# Mutating a nanobody against a DUF2829 domain-containing protein

Target, a DUF2829 domain-containing protein from Bacillota: MKFERAFKFMQAGEKIKLPSWGGYWYWDDEKKTVIMHTKDGKEMDIRETERVIYTLSNIFDDGWVLADEENCPELGGVATFGFDEAVKYLKRGFKVKRKGWNGKDQYIELATNVSFKTPNDEVINVDHADMGNKAVAFHGTSGIQLGWLVSQSDMLSNDWIFVED

Starting nanobody, numbered sequentially along the chain: EVQLVESGGGLVQPGGSLRLSCAASGGTISNTIMGWFRQAPGKEREFVAAIYTSYGIRAYADSVKGRFTISADNSKNTAYLQMNSLKPEDTAVYYCAKADGANKFDWGQGTLVTVSS

Structure prediction before any mutation:
Amino acid sequence: MKFERAFKFMQAGEKIKLPSWGGYWYWDDEKKTVIMHTKDGKEMDIRETERVIYTLSNIFDDGWVLADEENCPELGGVATFGFDEAVKYLKRGFKVKRKGWNGKDQYIELATNVSFKTPNDEVINVDHADMGNKAVAFHGTSGIQLGWLVSQSDMLSNDWIFVED
Amino acid sequence: EVQLVESGGGLVQPGGSLRLSCAASGGTISNTIMGWFRQAPGKEREFVAAIYTSYGIRAYADSVKGRFTISADNSKNTAYLQMNSLKPEDTAVYYCAKADGANKFDWGQGTLVTVSS
Repeated sequence: MKFERAFKFMQAGEKIKLPSWGGYWYWDDEKKTVIMHTKDGKEMDIRETERVIYTLSNIFDDGWVLADEENCPELGGVATFGFDEAVKYLKRGFKVKRKGWNGKDQYIELATNVSFKTPNDEVINVDHADMGNKAVAFHGTSGIQLGWLVSQSDMLSNDWIFVED
Repeated sequence: EVQLVESGGGLVQPGGSLRLSCAASGGTISNTIMGWFRQAPGKEREFVAAIYTSYGIRAYADSVKGRFTISADNSKNTAYLQMNSLKPEDTAVYYCAKADGANKFDWGQGTLVTVSS
């Protein structure tokens, strides 16, 4: 992703990295700055680094990803989030999953402008008093289910993670 | 093509102040890195200050901290360097820079600052 999108994730409390990095960046909301967590486990204010302008120039890379336990050597324990945050991220257009889901490429995302065609070629636009034309889509091993059925286990778990675009 | 034009340089006495301007054209400074560098005669170009313009993250060389302030006005497409408490060692040609990618910069022509009694 481009840095501008990655920065919104940082402001939401996420860690971001370039794919080749052993460490990550995160936002310090009190200092209003980026903190670099280096591959050696040290934390530094990005403003205090040697060659600061070259370090900042990484914002032009379009390969930004969320740092997690699978892609970041310095995350010895994964930063995960609860279902309340998962729903917030769904509404912002992000793909999310349970870390514990065993199926390959399983995740949920928000579908908008939902419509369907009848056997007689009539197009019906979904319109609901509370949900409008939206649904949560589940990408499962057997295909896409429009209208994901959340369990209590899903709602009460704190192992929610992002899926990359 | 982005063009950067510095202005505001001149002769000033020690302890004095100057404000440098860097007007950009052919591209926006919004959501970029703007910087100031300086080069004294016979020396290498050195970093002075940088700003990430969308969030106002600012960095300074140790030699200018507390005396110099970098700023940007995205609506005027212009970066500034306010230089206070000037010293003879601040004498240099000051260059504006805009990040043009990783480790790549667009440069201005430079403006001369002379601090002398």

All structures and binding changes were computed by a predictive model, not measured.

## CDR2 and the loops beside it

Bearing Y52V, the binder was predicted to bind more strongly than the starting design. In CDR2, Tyr52 had rested against target Phe3 and Ile59, whereas valine met target Leu56. Binder Tyr55 took up the contact with Phe3, and binder Ala99 loosened from target Phe60. The smaller side chain may have let the loop settle better onto this hydrophobic patch. This mutant became the baseline.

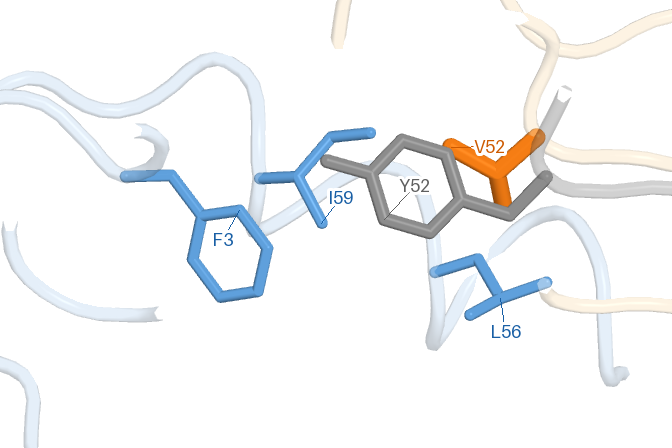
Y52V with target Phe3, Leu56 and Ile59, showing the old side chain in gray, the new one in orange and target residues in blue. These views use one predicted model apiece and draw its polar contacts as dashes; the discussion ignores those that don't recur across predictions.

Predicted binding after T32N was weaker. Thr32, in CDR1, had only grazed target Phe60, and the mutant could not be placed reliably, so the contacts left the loss unexplained. Threonine stayed.

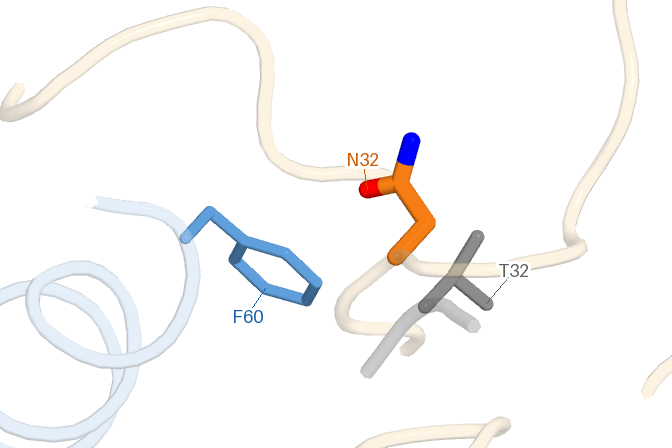
T32N beside target Phe60.

Introduced together, Y55K/D100N gave a severely compromised modelled affinity. Tyr55 of CDR2 had lain against target Phe3, Glu4 and Phe7, while Asp100 of CDR3 had just brushed target Phe60. No dependable complex emerged. Removing a ring from an aromatic patch was a plausible cause, but neither mutation was tested alone. Both were dropped.

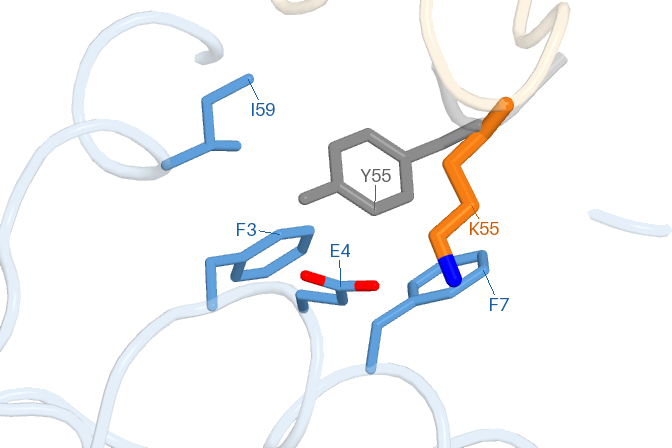
Y55K laid onto the baseline pose, with target Phe3, Glu4, Phe7 and Ile59.

When the binder underwent R58I, its complex was predicted to form more readily. Arginine and isoleucine at this CDR2 position both made only glancing contact with target Arg47. Removing a positive charge near that arginine may have eased repulsion. Ile58 joined Val52 in the baseline.

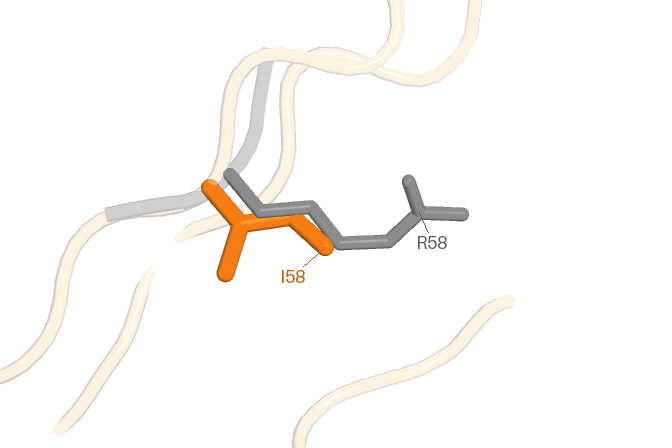
R58I, with no target residue close enough to draw.

Once N103K was made, the computed interaction was badly undermined. Asn103 of CDR3 had lightly touched target Tyr54 and Ser57. The lysine mutant had no reliable placement to show what had changed, and the baseline stood.

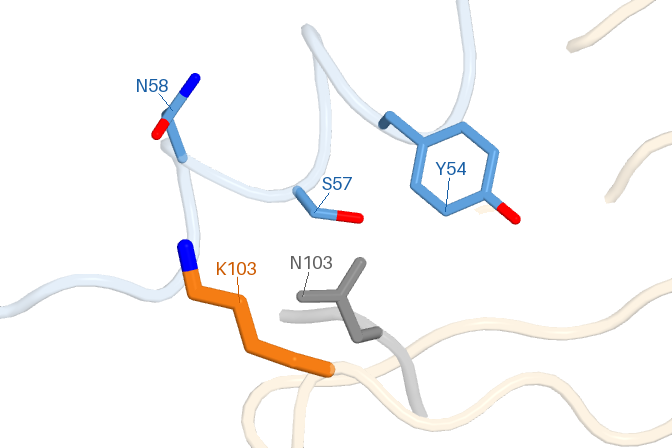
N103K with target Tyr54, Ser57 and Asn58.

With the S54N substitution, the binder was expected to bind about as strongly as the baseline. Neither side chain at this CDR2 position kept a consistent contact with the target, which probably explained why exchanging small polar residues mattered little. Serine was retained.

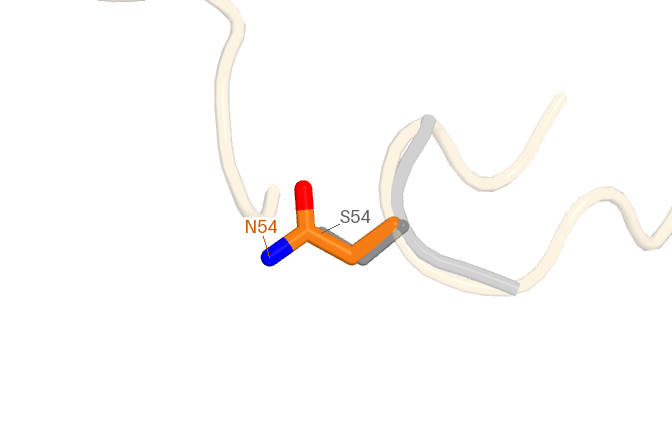
S54N, with no target residue near enough to show.

## Around target Ile53, Leu56 and Phe60

Modelled binding after T32N/A102G was weaker. Binder Asn32 pressed against target Phe60 more fully than threonine had, while Gly102 in CDR3 kept alanine's light touch on target Ser57 but lost that on Phe60. Binder Ile33 and Tyr55 also slipped from target Ile53 and Ile59, respectively. Both mutants carrying Asn32 had fared worse, suggesting that an amide suited this spot poorly, although the glycine's share was unknown. Neither mutation was kept.

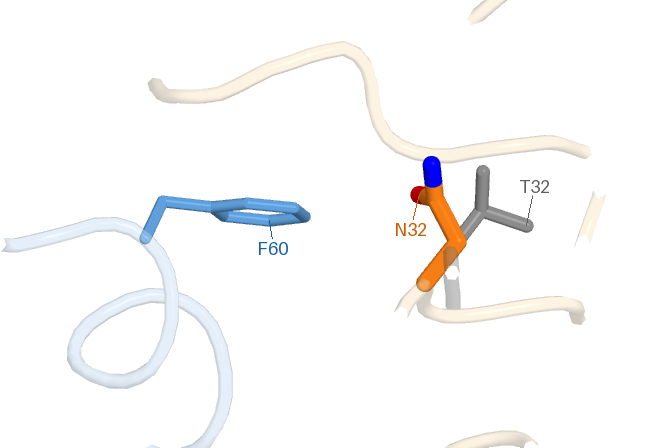
T32N in the double mutant, with target Phe60.

Placed in the binder, I33N/I57Y sharply reduced the predicted affinity and left no trustworthy pose. Ile33 of CDR1 had nestled among target Ile53, Leu56, Ser57, Ile59 and Phe60; Ile57 of CDR2 had skimmed target Val34, Arg47 and Leu56. Burying a polar amide against that largely hydrophobic helix face would probably be costly, though the bulky tyrosine could also have contributed. Both isoleucines stayed.

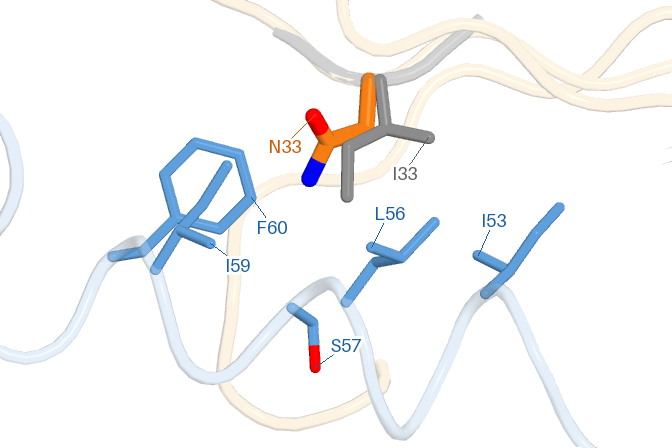
I33N overlaid on the baseline pose, with target Ile53, Leu56, Ser57, Ile59 and Phe60.

With V52I in the binder, the complex was expected to form less readily. Isoleucine kept valine's contact with target Leu56 and reached target Ile59, while binder Asp62 no longer sat near the like charge of target Glu48. These apparently helpful changes did not explain the loss. Valine, which stayed, had outperformed both larger residues, perhaps because space was limited.

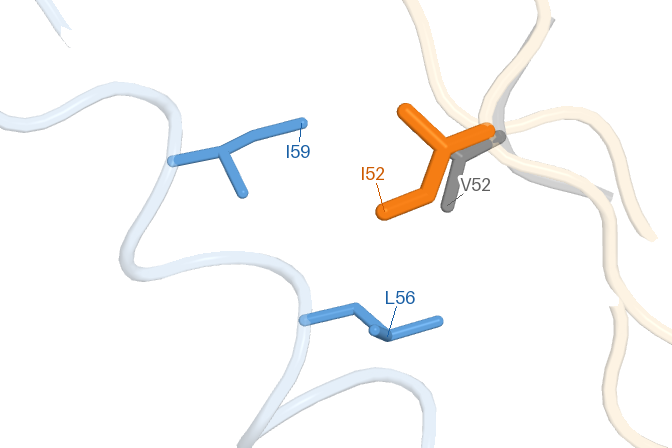
V52I with target Leu56 and Ile59.

Once A59Y/G101Y was made, the modelled interaction was greatly weakened. Ala59 of CDR2 had fitted against target Arg47 and Val52, and Gly101 of CDR3 had grazed target Ser57 and Phe60. Either new ring might have crowded the interface, but without a reliable complex or separate mutants the cause remained open. The pair was discarded.

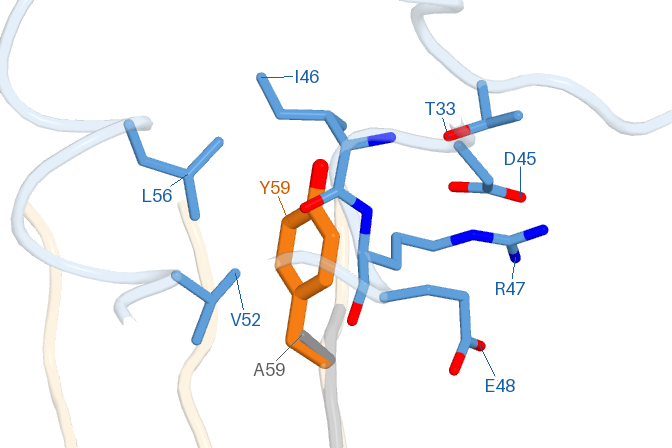
A59Y laid onto the baseline pose, with target residues including Arg47, Val52 and Leu56.

Carrying G35P, the binder had roughly unchanged predicted binding strength. Proline at this CDR1 position leaned on target Ile53, which glycine had scarcely reached. However, binder Ile33 and Ala50 lost their packing on Ile53, and binder Tyr55 left target Ile59. The new contact seemed merely to offset the lost ones, and Gly35 remained.

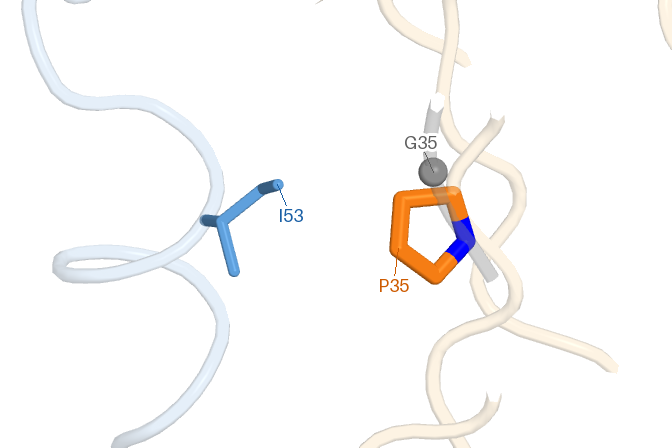
G35P beside target Ile53.

Computed binding after G101P was weaker. Proline sat against target Phe60 more firmly than glycine had, and binder Asn103 gained a hydrogen bond to target Ser57, but binder Tyr55 lost contact with target Glu4. This exchange offered no clear explanation; proline's rigid backbone may have constrained CDR3 unfavorably. The baseline was unchanged.

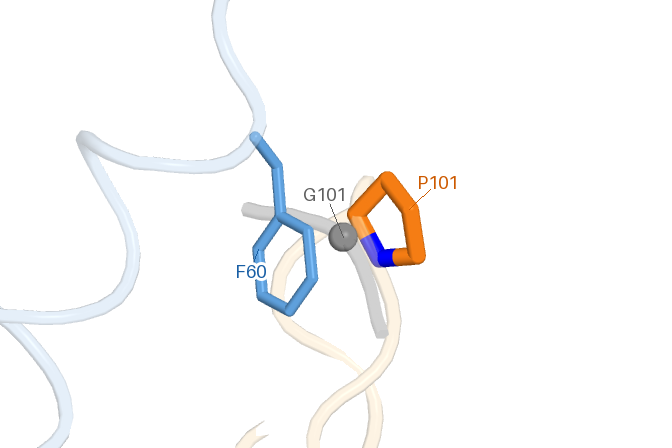
G101P beside target Phe60.

Introduced into the binder, A50I/D100N gave a far lower predicted affinity, with no dependable pose. Ala50 of CDR2 had already been in contact with target Ile53, so a branched replacement may not have fitted. Binder Asp100 had only brushed target Phe60, yet both mutants containing D100N had fared very poorly, so its lost charge could not be dismissed. Neither mutation was carried forward.

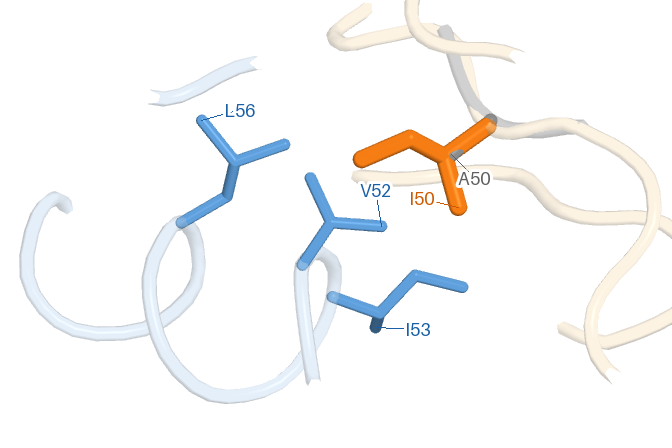
A50I overlaid on the baseline pose, with target Val52, Ile53 and Leu56.

## CDR3 and the end of CDR2

When the binder underwent A99M/N103K, its complex was predicted to form more readily. In CDR3, Met99 packed against target Ile53 and Phe60, where alanine had hardly reached Phe60. Lys103 replaced asparagine's light contacts with packing on target Ser57 and Phe60 and a salt bridge to target Asp61. N103K alone had done very poorly on the same baseline, so methionine made the difference in this pairing, perhaps by seating the loop where lysine could reach the acid. A99M was never tested alone. Both entered the baseline.

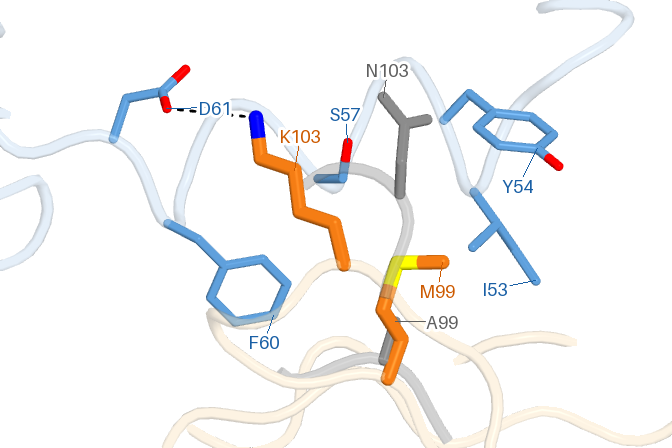
A99M/N103K with target Ile53, Tyr54, Ser57, Phe60 and Asp61.

Once T53Q/G101R was made, the computed interaction was strengthened. Where glycine had grazed target Phe60, Arg101 lay against it, hydrogen-bonded to its backbone and formed a salt bridge with target Asp62. Binder Ile57 gained packing on target Leu56, while binder Tyr55 lost a hydrogen bond to the backbone of target Glu4. Position 53 in CDR2 had no consistent target contact before or after, making arginine the likelier contributor, though it was not isolated. The baseline took both mutations.

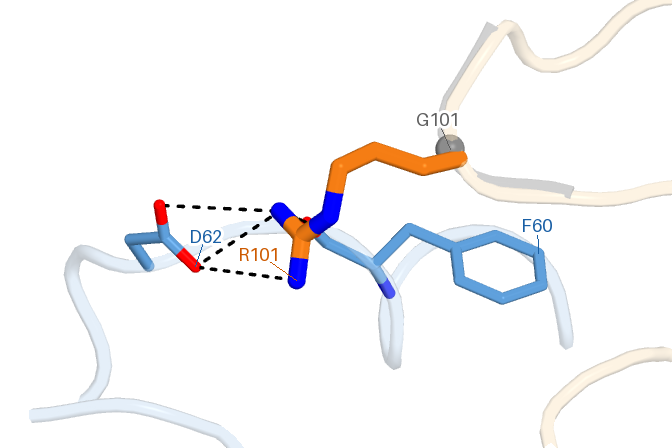
G101R with target Phe60 and Asp62.

Bearing A59F, the binder was predicted to bind far less strongly. The ring kept alanine's contacts with target Arg47 and Val52 and added target Ile46, Thr49, Thr55 and Leu56, while binder Val52 reached target Ile59. However, binder Ile33 and Phe47 came away from target Ile53, Ile33 also left target Ser57, and binder Arg101 approached the like charge of target Lys2. The extra bulk may have levered the binder off its central contacts. Alanine stayed.

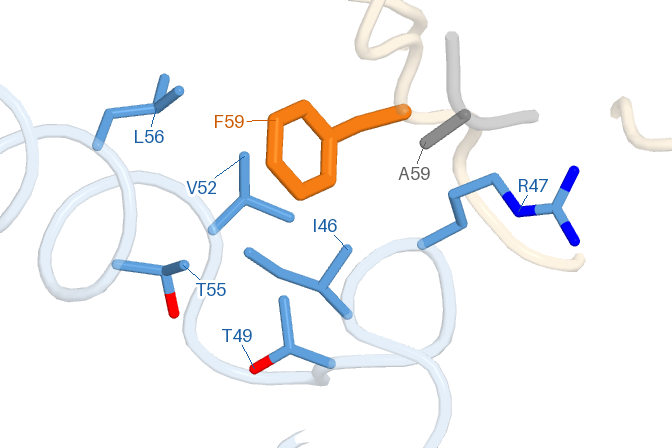
A59F with target Ile46, Arg47, Thr49, Val52, Thr55 and Leu56.

Predicted binding after M99I/K103I was weaker. In this baseline, binder Met99 had lain against target Ile53 and Tyr54; isoleucine reached only Ile53. Binder Ile103 kept lysine's contact with target Phe60 but lost target Ser57 and the salt bridge to target Asp61. Shorter reach, lost charge or both could have been responsible, and the pair was dropped.

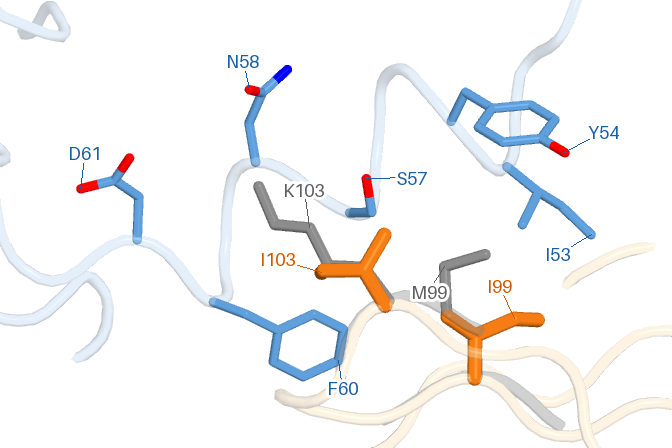
M99I/K103I with target Ile53, Tyr54, Ser57, Asn58, Phe60 and Asp61.

## The whole interface

The best design carried Y52V/T53Q/R58I/A99M/G101R/N103K. Its interface was modelled with confidence, and its predicted binding was far stronger than that of the starting nanobody.

Final sequence: EVQLVESGGGLVQPGGSLRLSCAASGGTISNTIMGWFRQAPGKEREFVAAIVQSYGIIAYADSVKGRFTISADNSKNTAYLQMNSLKPEDTAVYYCAKMDRAKKFDWGQGTLVTVSS

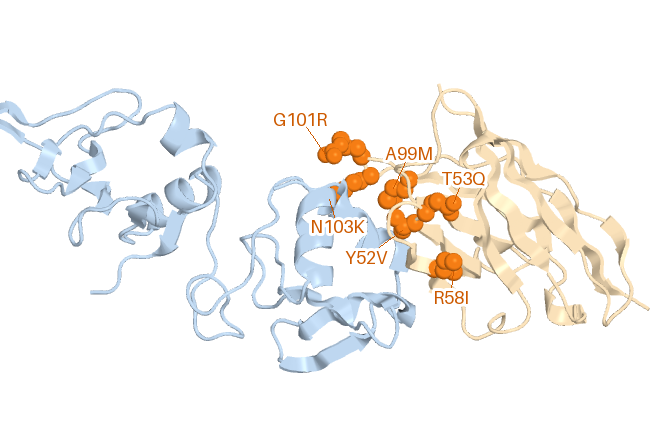
The final complex, with the target in pale blue, the binder in pale orange and the mutated side chains as orange spheres.

The predictions favored hydrophobic cover for the target helix running from Val52 to Phe60. Binder Ile33 lay along it, while framework Phe37 and Phe47 joined Ala50, Met99 and Phe105 around target Ile53. A compact valine at binder position 52 met target Leu56 alongside binder Ile57, and the binder's aromatic Tyr55 covered target Phe3 and Phe7.

At the rim, the predictions favored long, positive side chains facing the target's acids: binder Lys65 with target Glu48, Arg101 with Asp62, and Lys103 with Asp61, the last only when accompanied by Met99. Near target Arg47, they preferred isoleucine to arginine at binder position 58.

They argued against an aromatic ring at binder position 59, larger residues at 52, asparagine at 32 and proline at 101. Evidence from double mutants alone also cautioned against polarity at 33, bulk at 50 and replacing Tyr55 or Asp100. Added contacts did not by themselves improve predicted binding, especially when they displaced the existing packing on target Ile53.